Shaping a minibinder for the lipooligosaccharide sialyltransferase of Leptotrichia

The surface this binder covers is a short, largely hydrophobic helix with a neighboring strand and loops that carry polar and charged side chains. It belongs to the lipooligosaccharide sialyltransferase (LST) of Leptotrichia, and the sequence shown may be a single domain of that protein. All structures and binding effects here, however plausible, are computed rather than measured.

Target: MQKALGENKNERNKKVVFLSQPLEEDESLTHKETVELYKKIFKNYNESDMLFKLHPRGIFTYKDEFPEMEIFTSKIPFQIFEYMGVYFDTVATIYSTAVWDIKNARKIDFFGTKVHPKLLAQFGNIEK

Starting design: MEEFFREVYRELAKNGDVKEFIEFLKRLLKRTSDEEEKKEIEELIEAFEEDEEDAKIFRRIVLQ

Folding the sequences together gives this model.
């Protein structure tokens, strides 16, 4: 059965970019604590739609724990995507302040330091 | 800066060979005089030489 002419819409690739912070690398959280936190956060999304942008000081990619998530390890400034005309569905972060200048996302998901008591204790309450 | 990156976009769309794209960036760098633009191109070159998979991901994201 064929669709009516002129109504063929391409399915949109939705891309969620997670701007990571060096939680395990800075020993703010252990590996287990970091993975458990990311499991809680990433339940909001489809892993295959996610891009994990590694922090410039980041080392750990968590690919084994989130095998469908794409890892982007580049240190390029996120704003280069804006210069290239890229528009994301969602940019997500725990507490990166870089999100306040982002103009190329439909929405910003700012989780804040309240998502983990160790982050709240170390950094205080950071919320949008 | 956005007009500067229009040329980068056109080259990225032209072919999918990461090594050829990196060589394009190096040629662009040699003829670019603005220091901020040079810095951005240098960061792209360094990033994509360190991990060519990142260049493939970047291309896919930009061209989608």
């Amino acid at each position: 059965m064929q669709k009516a002419l002129g109504e063929n819409k391409n399915e949109r690739n939705k891309k969620v970019v997670f701007l990571s912070q060096p939680l395990e690398e800075d020993e703010s959280l252990t590996h287990k604590e970091t993975v458990e936190l990311y499991k809680k956060i990433f339940k909001n999304y489809n892993e295959s739609d996610m891009l994990f942008k590694l922090h410039p000081r980041g080392i750990f990619t968590y690919k084994d724990e989130f095998p469908e998530m794409e890892i982007f390890t580049s240190k390029i400034p996120f704003q280069i995507f804006e210069y290239m005309g890229v528009y994301f569905d969602t940019v997500a972060t725990i507490y990166s302040t870089a999100v306040w200048d982002i103009k190329n996302a439909r929405k910003i998901d700012f989780f804040g330091t309240k998502v983990h008591p160790k982050l709240l204790a170390q950094f205080g309450n950071i919320e949008k | 800066m956005e007009e500067f990156f229009r040329e980068v976009y056109r080259e990225l769309a032209k072919n999918g060979d990461v090594k050829e794209f990196i060589e394009f960036l190096k040629r662009l760098l040699k003829r670019t005089s603005d220091e901020e633009e040079k810095k951005e191109i240098e960061e792209l070159i360094e990033a994509f030489e360190e991990d060519e998979e990142d260049a493939k991901i970047f291309r896919r994201i930009v061209l989608q």

The 64-residue binder meets the target mainly through helices 1, 3 and 4. Helix 1 lies against target Y83 and M84, helix 3 against I76, P77 and I80, and helix 4 runs from the E70 to S74 stretch toward F81 and V86. Each round mutates the incumbent, the best design so far, and is compared with it.

Is M1Y+L44Y good or bad for binding? Very bad, by prediction. In the incumbent, binder M1, at the chain's start, rests on target Y83, and L44 in helix 3 on I76 and I80. The variant cannot be placed reliably on the target. Tyrosine may be too bulky for the leucine's space, but neither mutation can be blamed separately. The starting design stays.

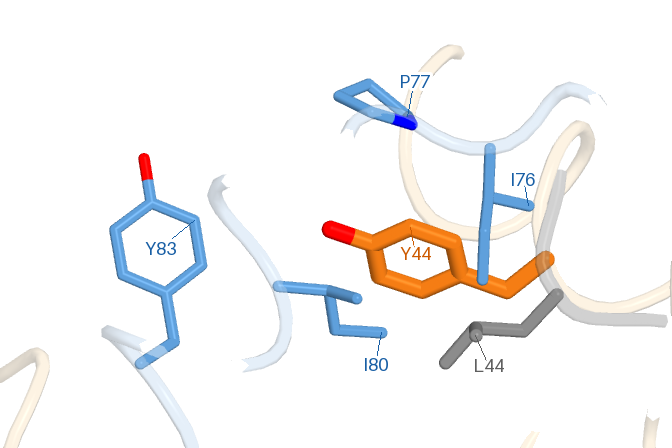
L44Y near target I76, P77, I80 and Y83, with the old side chain gray, the new one orange and target residues blue. Only one of the repeated predictions is pictured each time, with dashes for its possible hydrogen bonds; a bond that most other predictions lack is treated as absent in the text.

Does F58D improve complementarity with the target? No, predicted binding worsens sharply. Binder F58, in helix 4, sits among target F72, I76, I80, F81 and M84. With aspartate, no dependable complex emerges, probably because a large nonpolar ring gives way to a charge that is costly to bury. F58 stays.

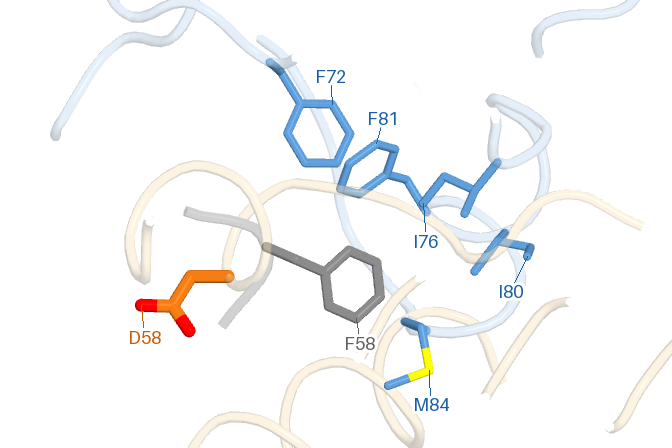
F58D, laid onto the earlier pose, with target F72, I76, I80, F81 and M84.

Is D54L worth making? Probably not, as binding is predicted to fall steeply. Binder D54, early in helix 4, touches target F72 and hydrogen bonds to T73 and the backbone of T73 and S74. Leucine's side chain cannot make such bonds, which may be why the variant finds no trustworthy position. It is dropped.

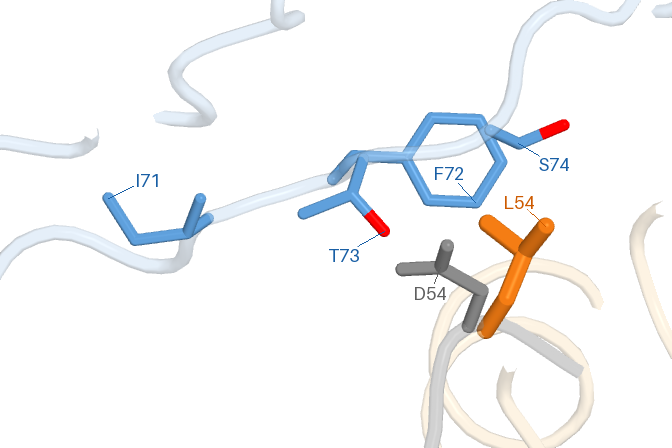
D54L, laid onto the earlier pose, with target I71, F72, T73 and S74.

Briefly, what does I57M do to binding? It improves it in the model. Isoleucine at this helix 4 position touches only target F72, whereas methionine also reaches E70 and I71. A flexible, unbranched chain seems to lie better along the strand. Binder I61 gains target F72, V62 gains F81 and Q64 gains N13, although D54 loses F72 and part of its hold on T73. I57M enters the incumbent.

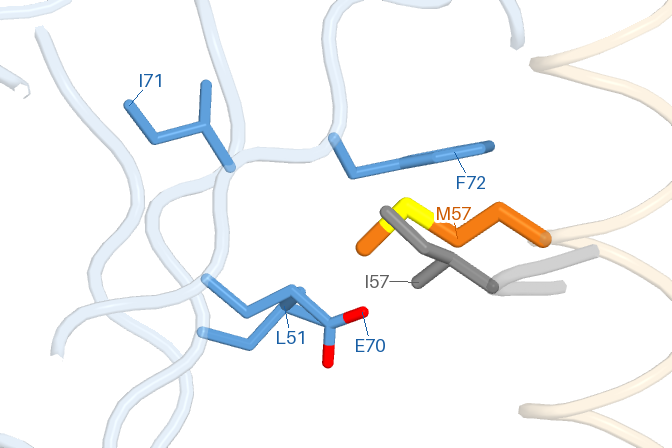
I57M with target L51, E70, I71 and F72.

Good or bad for binding: R60K? Neither, the prediction says. Both side chains form a salt bridge from helix 4 to target E70, so either positive charge appears to serve. Binder I61 picks up target F88, while M57 loses E70 and I71 and Q64 loses N13. The incumbent keeps R60.

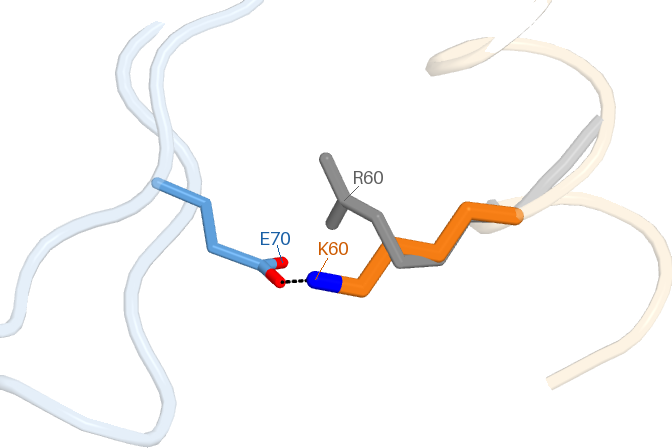
R60K with target E70, the old binder laid onto the new pose.

Does F5L+E43G make a better fit? No, modelled binding is much worse. In helix 1, leucine keeps the phenylalanine's contacts with target Y83 and M84 and adds the target's own L5. In helix 3, glycine gives up target P77 and only grazes I76. Binder D54 recovers its earlier contacts, but L44 loses target I80, F58 loses M84 and I61 loses F72. The hydrophobic center seems to loosen, whether from the smaller residue at 5, glycine's tendency to destabilize helices, or both. Neither is kept.

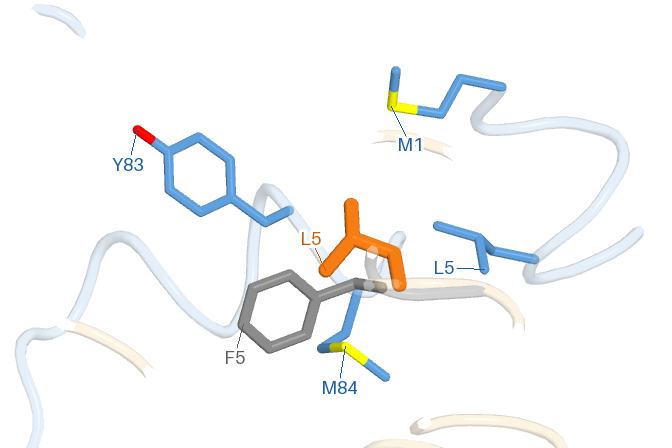
F5L with target M1, L5, Y83 and M84, the old binder laid onto the new pose.

Would Y9D+D54H pay off? Probably not, since a large loss of binding is predicted. Binder Y9 in helix 1 covers target M84, and D54 hydrogen bonds to T73 beside S74. The variant has no credible bound arrangement. A charge beside M84 or a ring crowding the loop could each be responsible, and the pair is discarded.

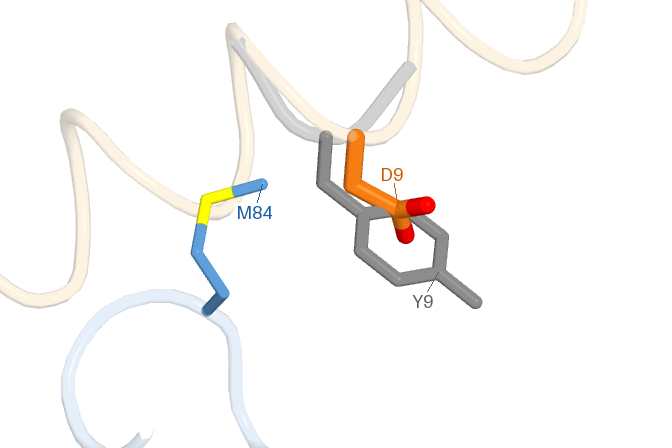
Y9D, laid onto the earlier pose, with target M84.

In short, how does M1L affect binding? It is predicted to impair it. Leucine rests on target Y83 just as methionine does, and the only contact lost is between binder Q64, at the other end of the chain, and target N13. The contacts do not readily explain the decline. M1 stays.

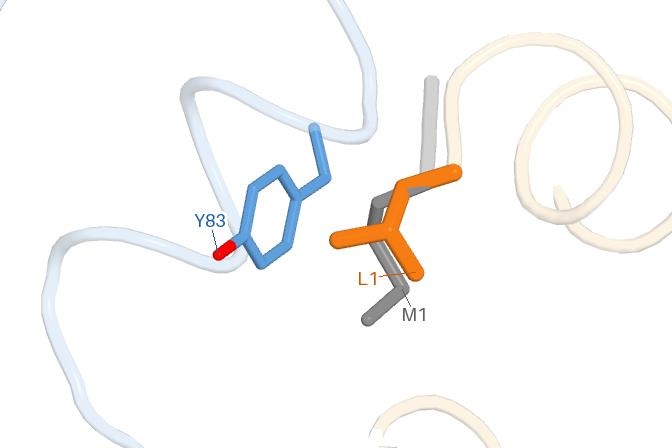
M1L with target Y83.

Is E40N good or bad for binding? Good, as computed. In the incumbent, this helix 3 glutamate lies against target Y83, while the shorter asparagine lies against I80. A neutral amide may be easier than a charge to accommodate beside the hydrophobic helix. E40N joins I57M in the incumbent.

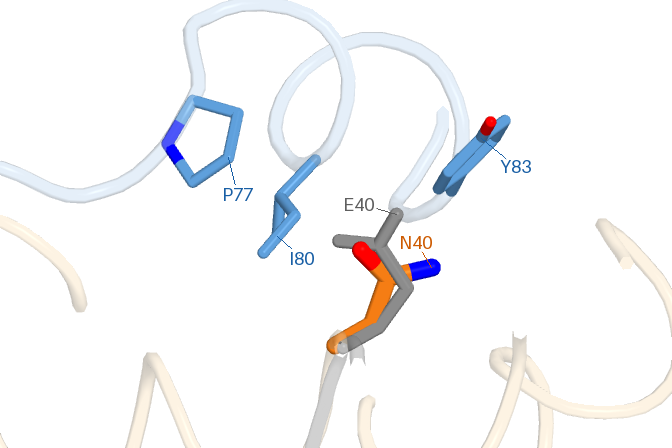
E40N with target P77, I80 and Y83.

Does Y9K improve complementarity? No, predicted binding is about unchanged. The tyrosine's nonpolar contact with target M84 is exchanged for a hydrogen bond from lysine to that residue's backbone. The trade looks even, so an aromatic ring appears dispensable here. The incumbent keeps Y9.

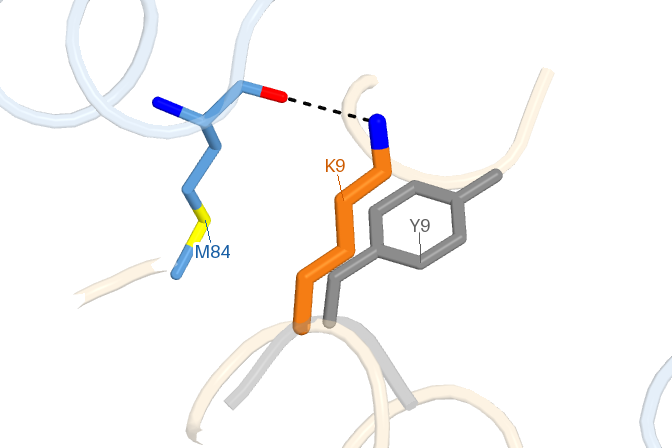
Y9K with target M84.

Is D54S worth it? Probably not, because binding is predicted to fall. Serine still touches target S74 but lacks the aspartate's hydrogen bond to T73. Binder D51 takes up a bond to T73 and I61 gains target V86, apparently without making up the difference. D54 stays in the incumbent.

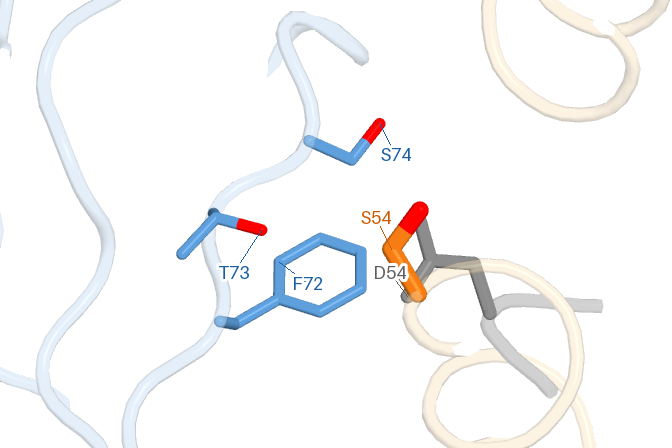
D54S with target F72, T73 and S74.

Briefly, what about E43L and binding? No real effect is expected. Glutamate and leucine both lie against target P77, suggesting that the carbon portion of either side chain is enough and the charge matters little. E43 is retained.

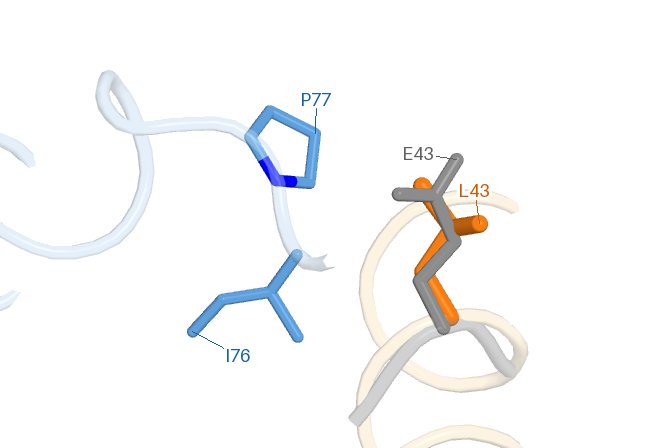
E43L with target I76 and P77.

Good or bad for binding: L44M+D54S? Good, according to the prediction. Methionine at 44 keeps target I80 and lets go of I76, which binder F48 now covers. Serine again touches target S74 while binder D51 bonds to T73, and binder E50 gains a salt bridge to target K75. Since D54S alone sets this same incumbent back, L44M makes the difference when serine is present, perhaps by letting the end of helix 3 settle against the target loop. L44M is not tested alone. Both mutations enter the incumbent.

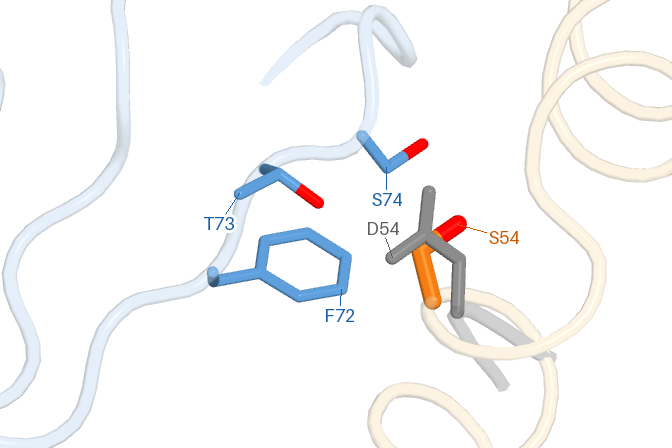
D54S, made together with L44M, with target F72, T73 and S74.

Does V8I improve the fit? No, computed binding worsens. Either residue touches target M84 from helix 1. Binder E36 gains a hydrogen bond to target Y83, but I61 loses F72, so the extra carbon may nudge the binder away from the strand. V8 stays.

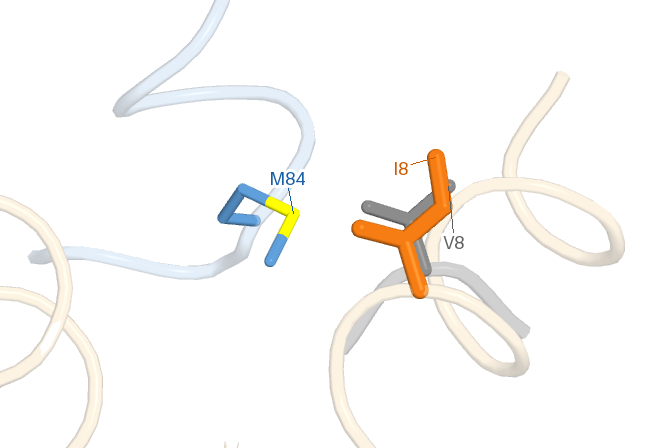
V8I with target M84.

Is S54M worth making? Probably not, with a steep fall in binding predicted. Methionine leaves target S74 for F72 and T73. Binder N40, R60 and I61 pick up target I80, E11 and V86 respectively, but the E50 salt bridge to K75, the D51 bond to T73 and the I61 contact with F72 all vanish. As with leucine, a larger nonpolar residue seems to upset the polar contacts along this loop. S54 stays.

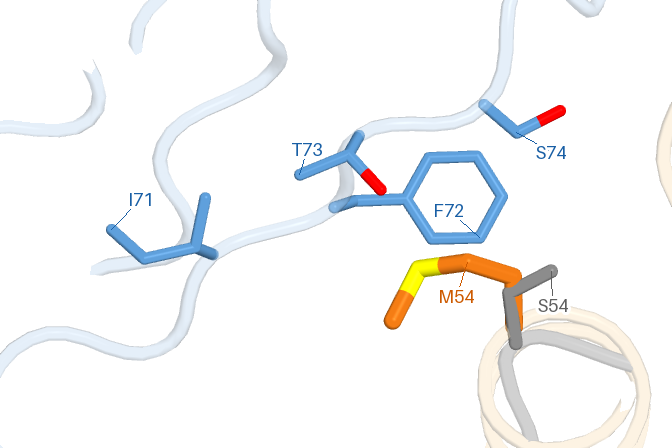
S54M with target I71, F72, T73 and S74, the old binder laid onto the new pose.

What does F5Y+Q64N do to binding? It impairs it, in the model. Tyrosine keeps the ring at 5 against target Y83 and M84, while the binder's terminal residue moves from brushing target V86 and Y87 to touching R12. Binder M1 shifts from Y83 to M84, and both the E2 backbone and E36 gain hydrogen bonds to Y83. These changes neither explain the loss nor show which mutation causes it. Both are dropped.

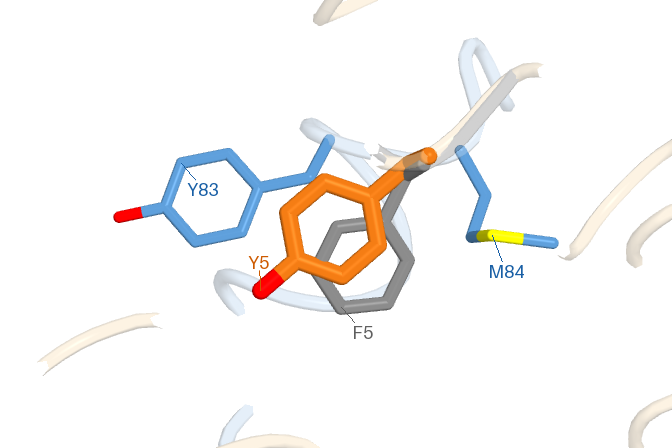
F5Y with target Y83 and M84, the old binder laid onto the new pose.

Is M44V good or bad for binding? Very bad, as modelled. Methionine sits against target I80, whereas valine makes only glancing contact with I76 and I80. Binder I61 also loses target F72, and V62 loses F81. Valine is probably too short to fill the space, and its branching is less favorable in a helix. M44 stays.

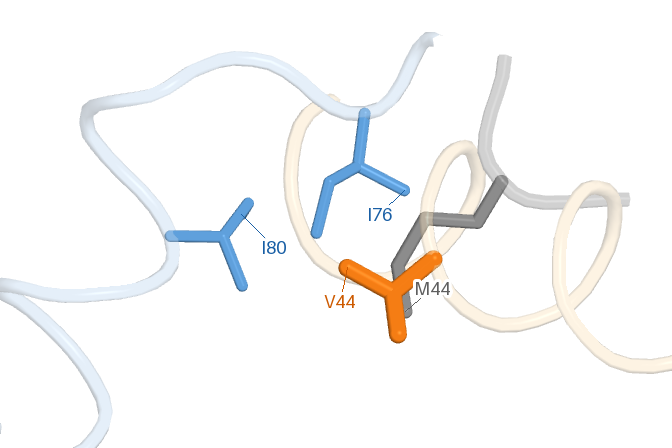
M44V with target I76 and I80.

Does M57W improve complementarity? No, predicted binding drops sharply. Tryptophan keeps target E70 but loses I71 and F72. Binder N40 gains target I80, yet F58 and I61 both lose F72, and V62 loses F81. The broad, rigid ring seems to prop helix 4 away from a surface that slender methionine can follow. M57 stays.

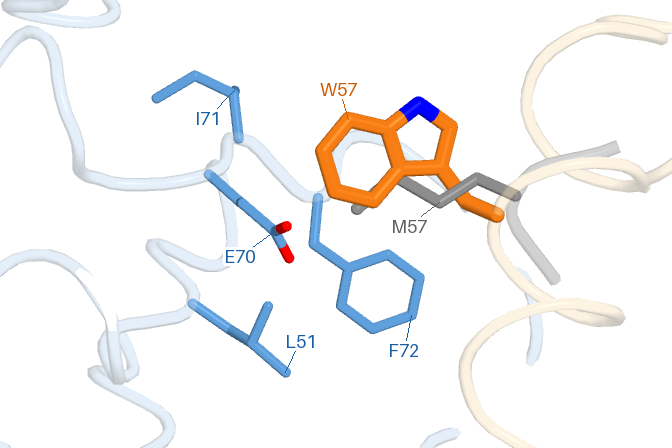
M57W with target L51, E70, I71 and F72.

The best design overall carries E40N+L44M+D54S+I57M. Its interface is modelled with confidence, and its predicted binding is far better than that of the starting design.

Final design: MEEFFREVYRELAKNGDVKEFIEFLKRLLKRTSDEEEKKNIEEMIEAFEEDEESAKMFRRIVLQ

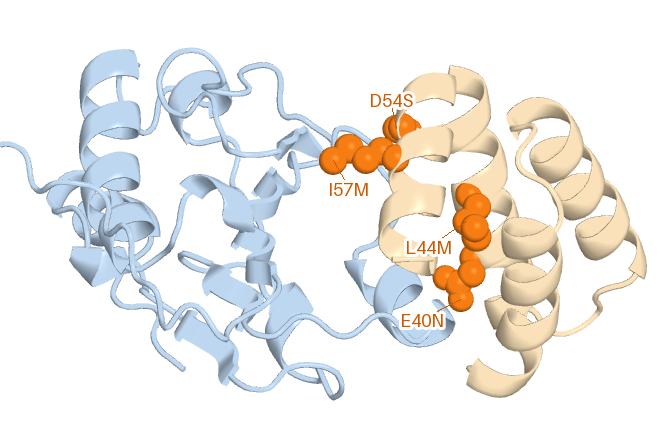
The final complex, with the target pale blue, the binder pale orange and the side chains that differ from the start as orange spheres.

The predictions favor a hydrophobic center with polar contacts along its edge. Binder F58 supplies a large nonpolar ring amid target F72, I76, I80, F81 and M84, supported by I61 and V62. Methionine is the preferred residue among those tried at 57, along the strand, and at 44, against I80, where it is paired with S54. Binder M1, F5 and V8 cover target Y83 and M84, and no variant altering them does better.

At the edge, the predictions favor a small polar residue at 54: aspartate alongside L44, or serine alongside M44, with binder D51 bonding to target T73 and E50 pairing with K75. Arginine or lysine at 60 suits target E70, and asparagine is preferred to glutamate at 40. There is some freedom to use lysine at 9 or leucine at 43. The changes to avoid, by these predictions, are a negative charge at 58, a larger nonpolar residue at 54, a bulky ring at 57, a short branched residue at 44, and even modest extra bulk at 8.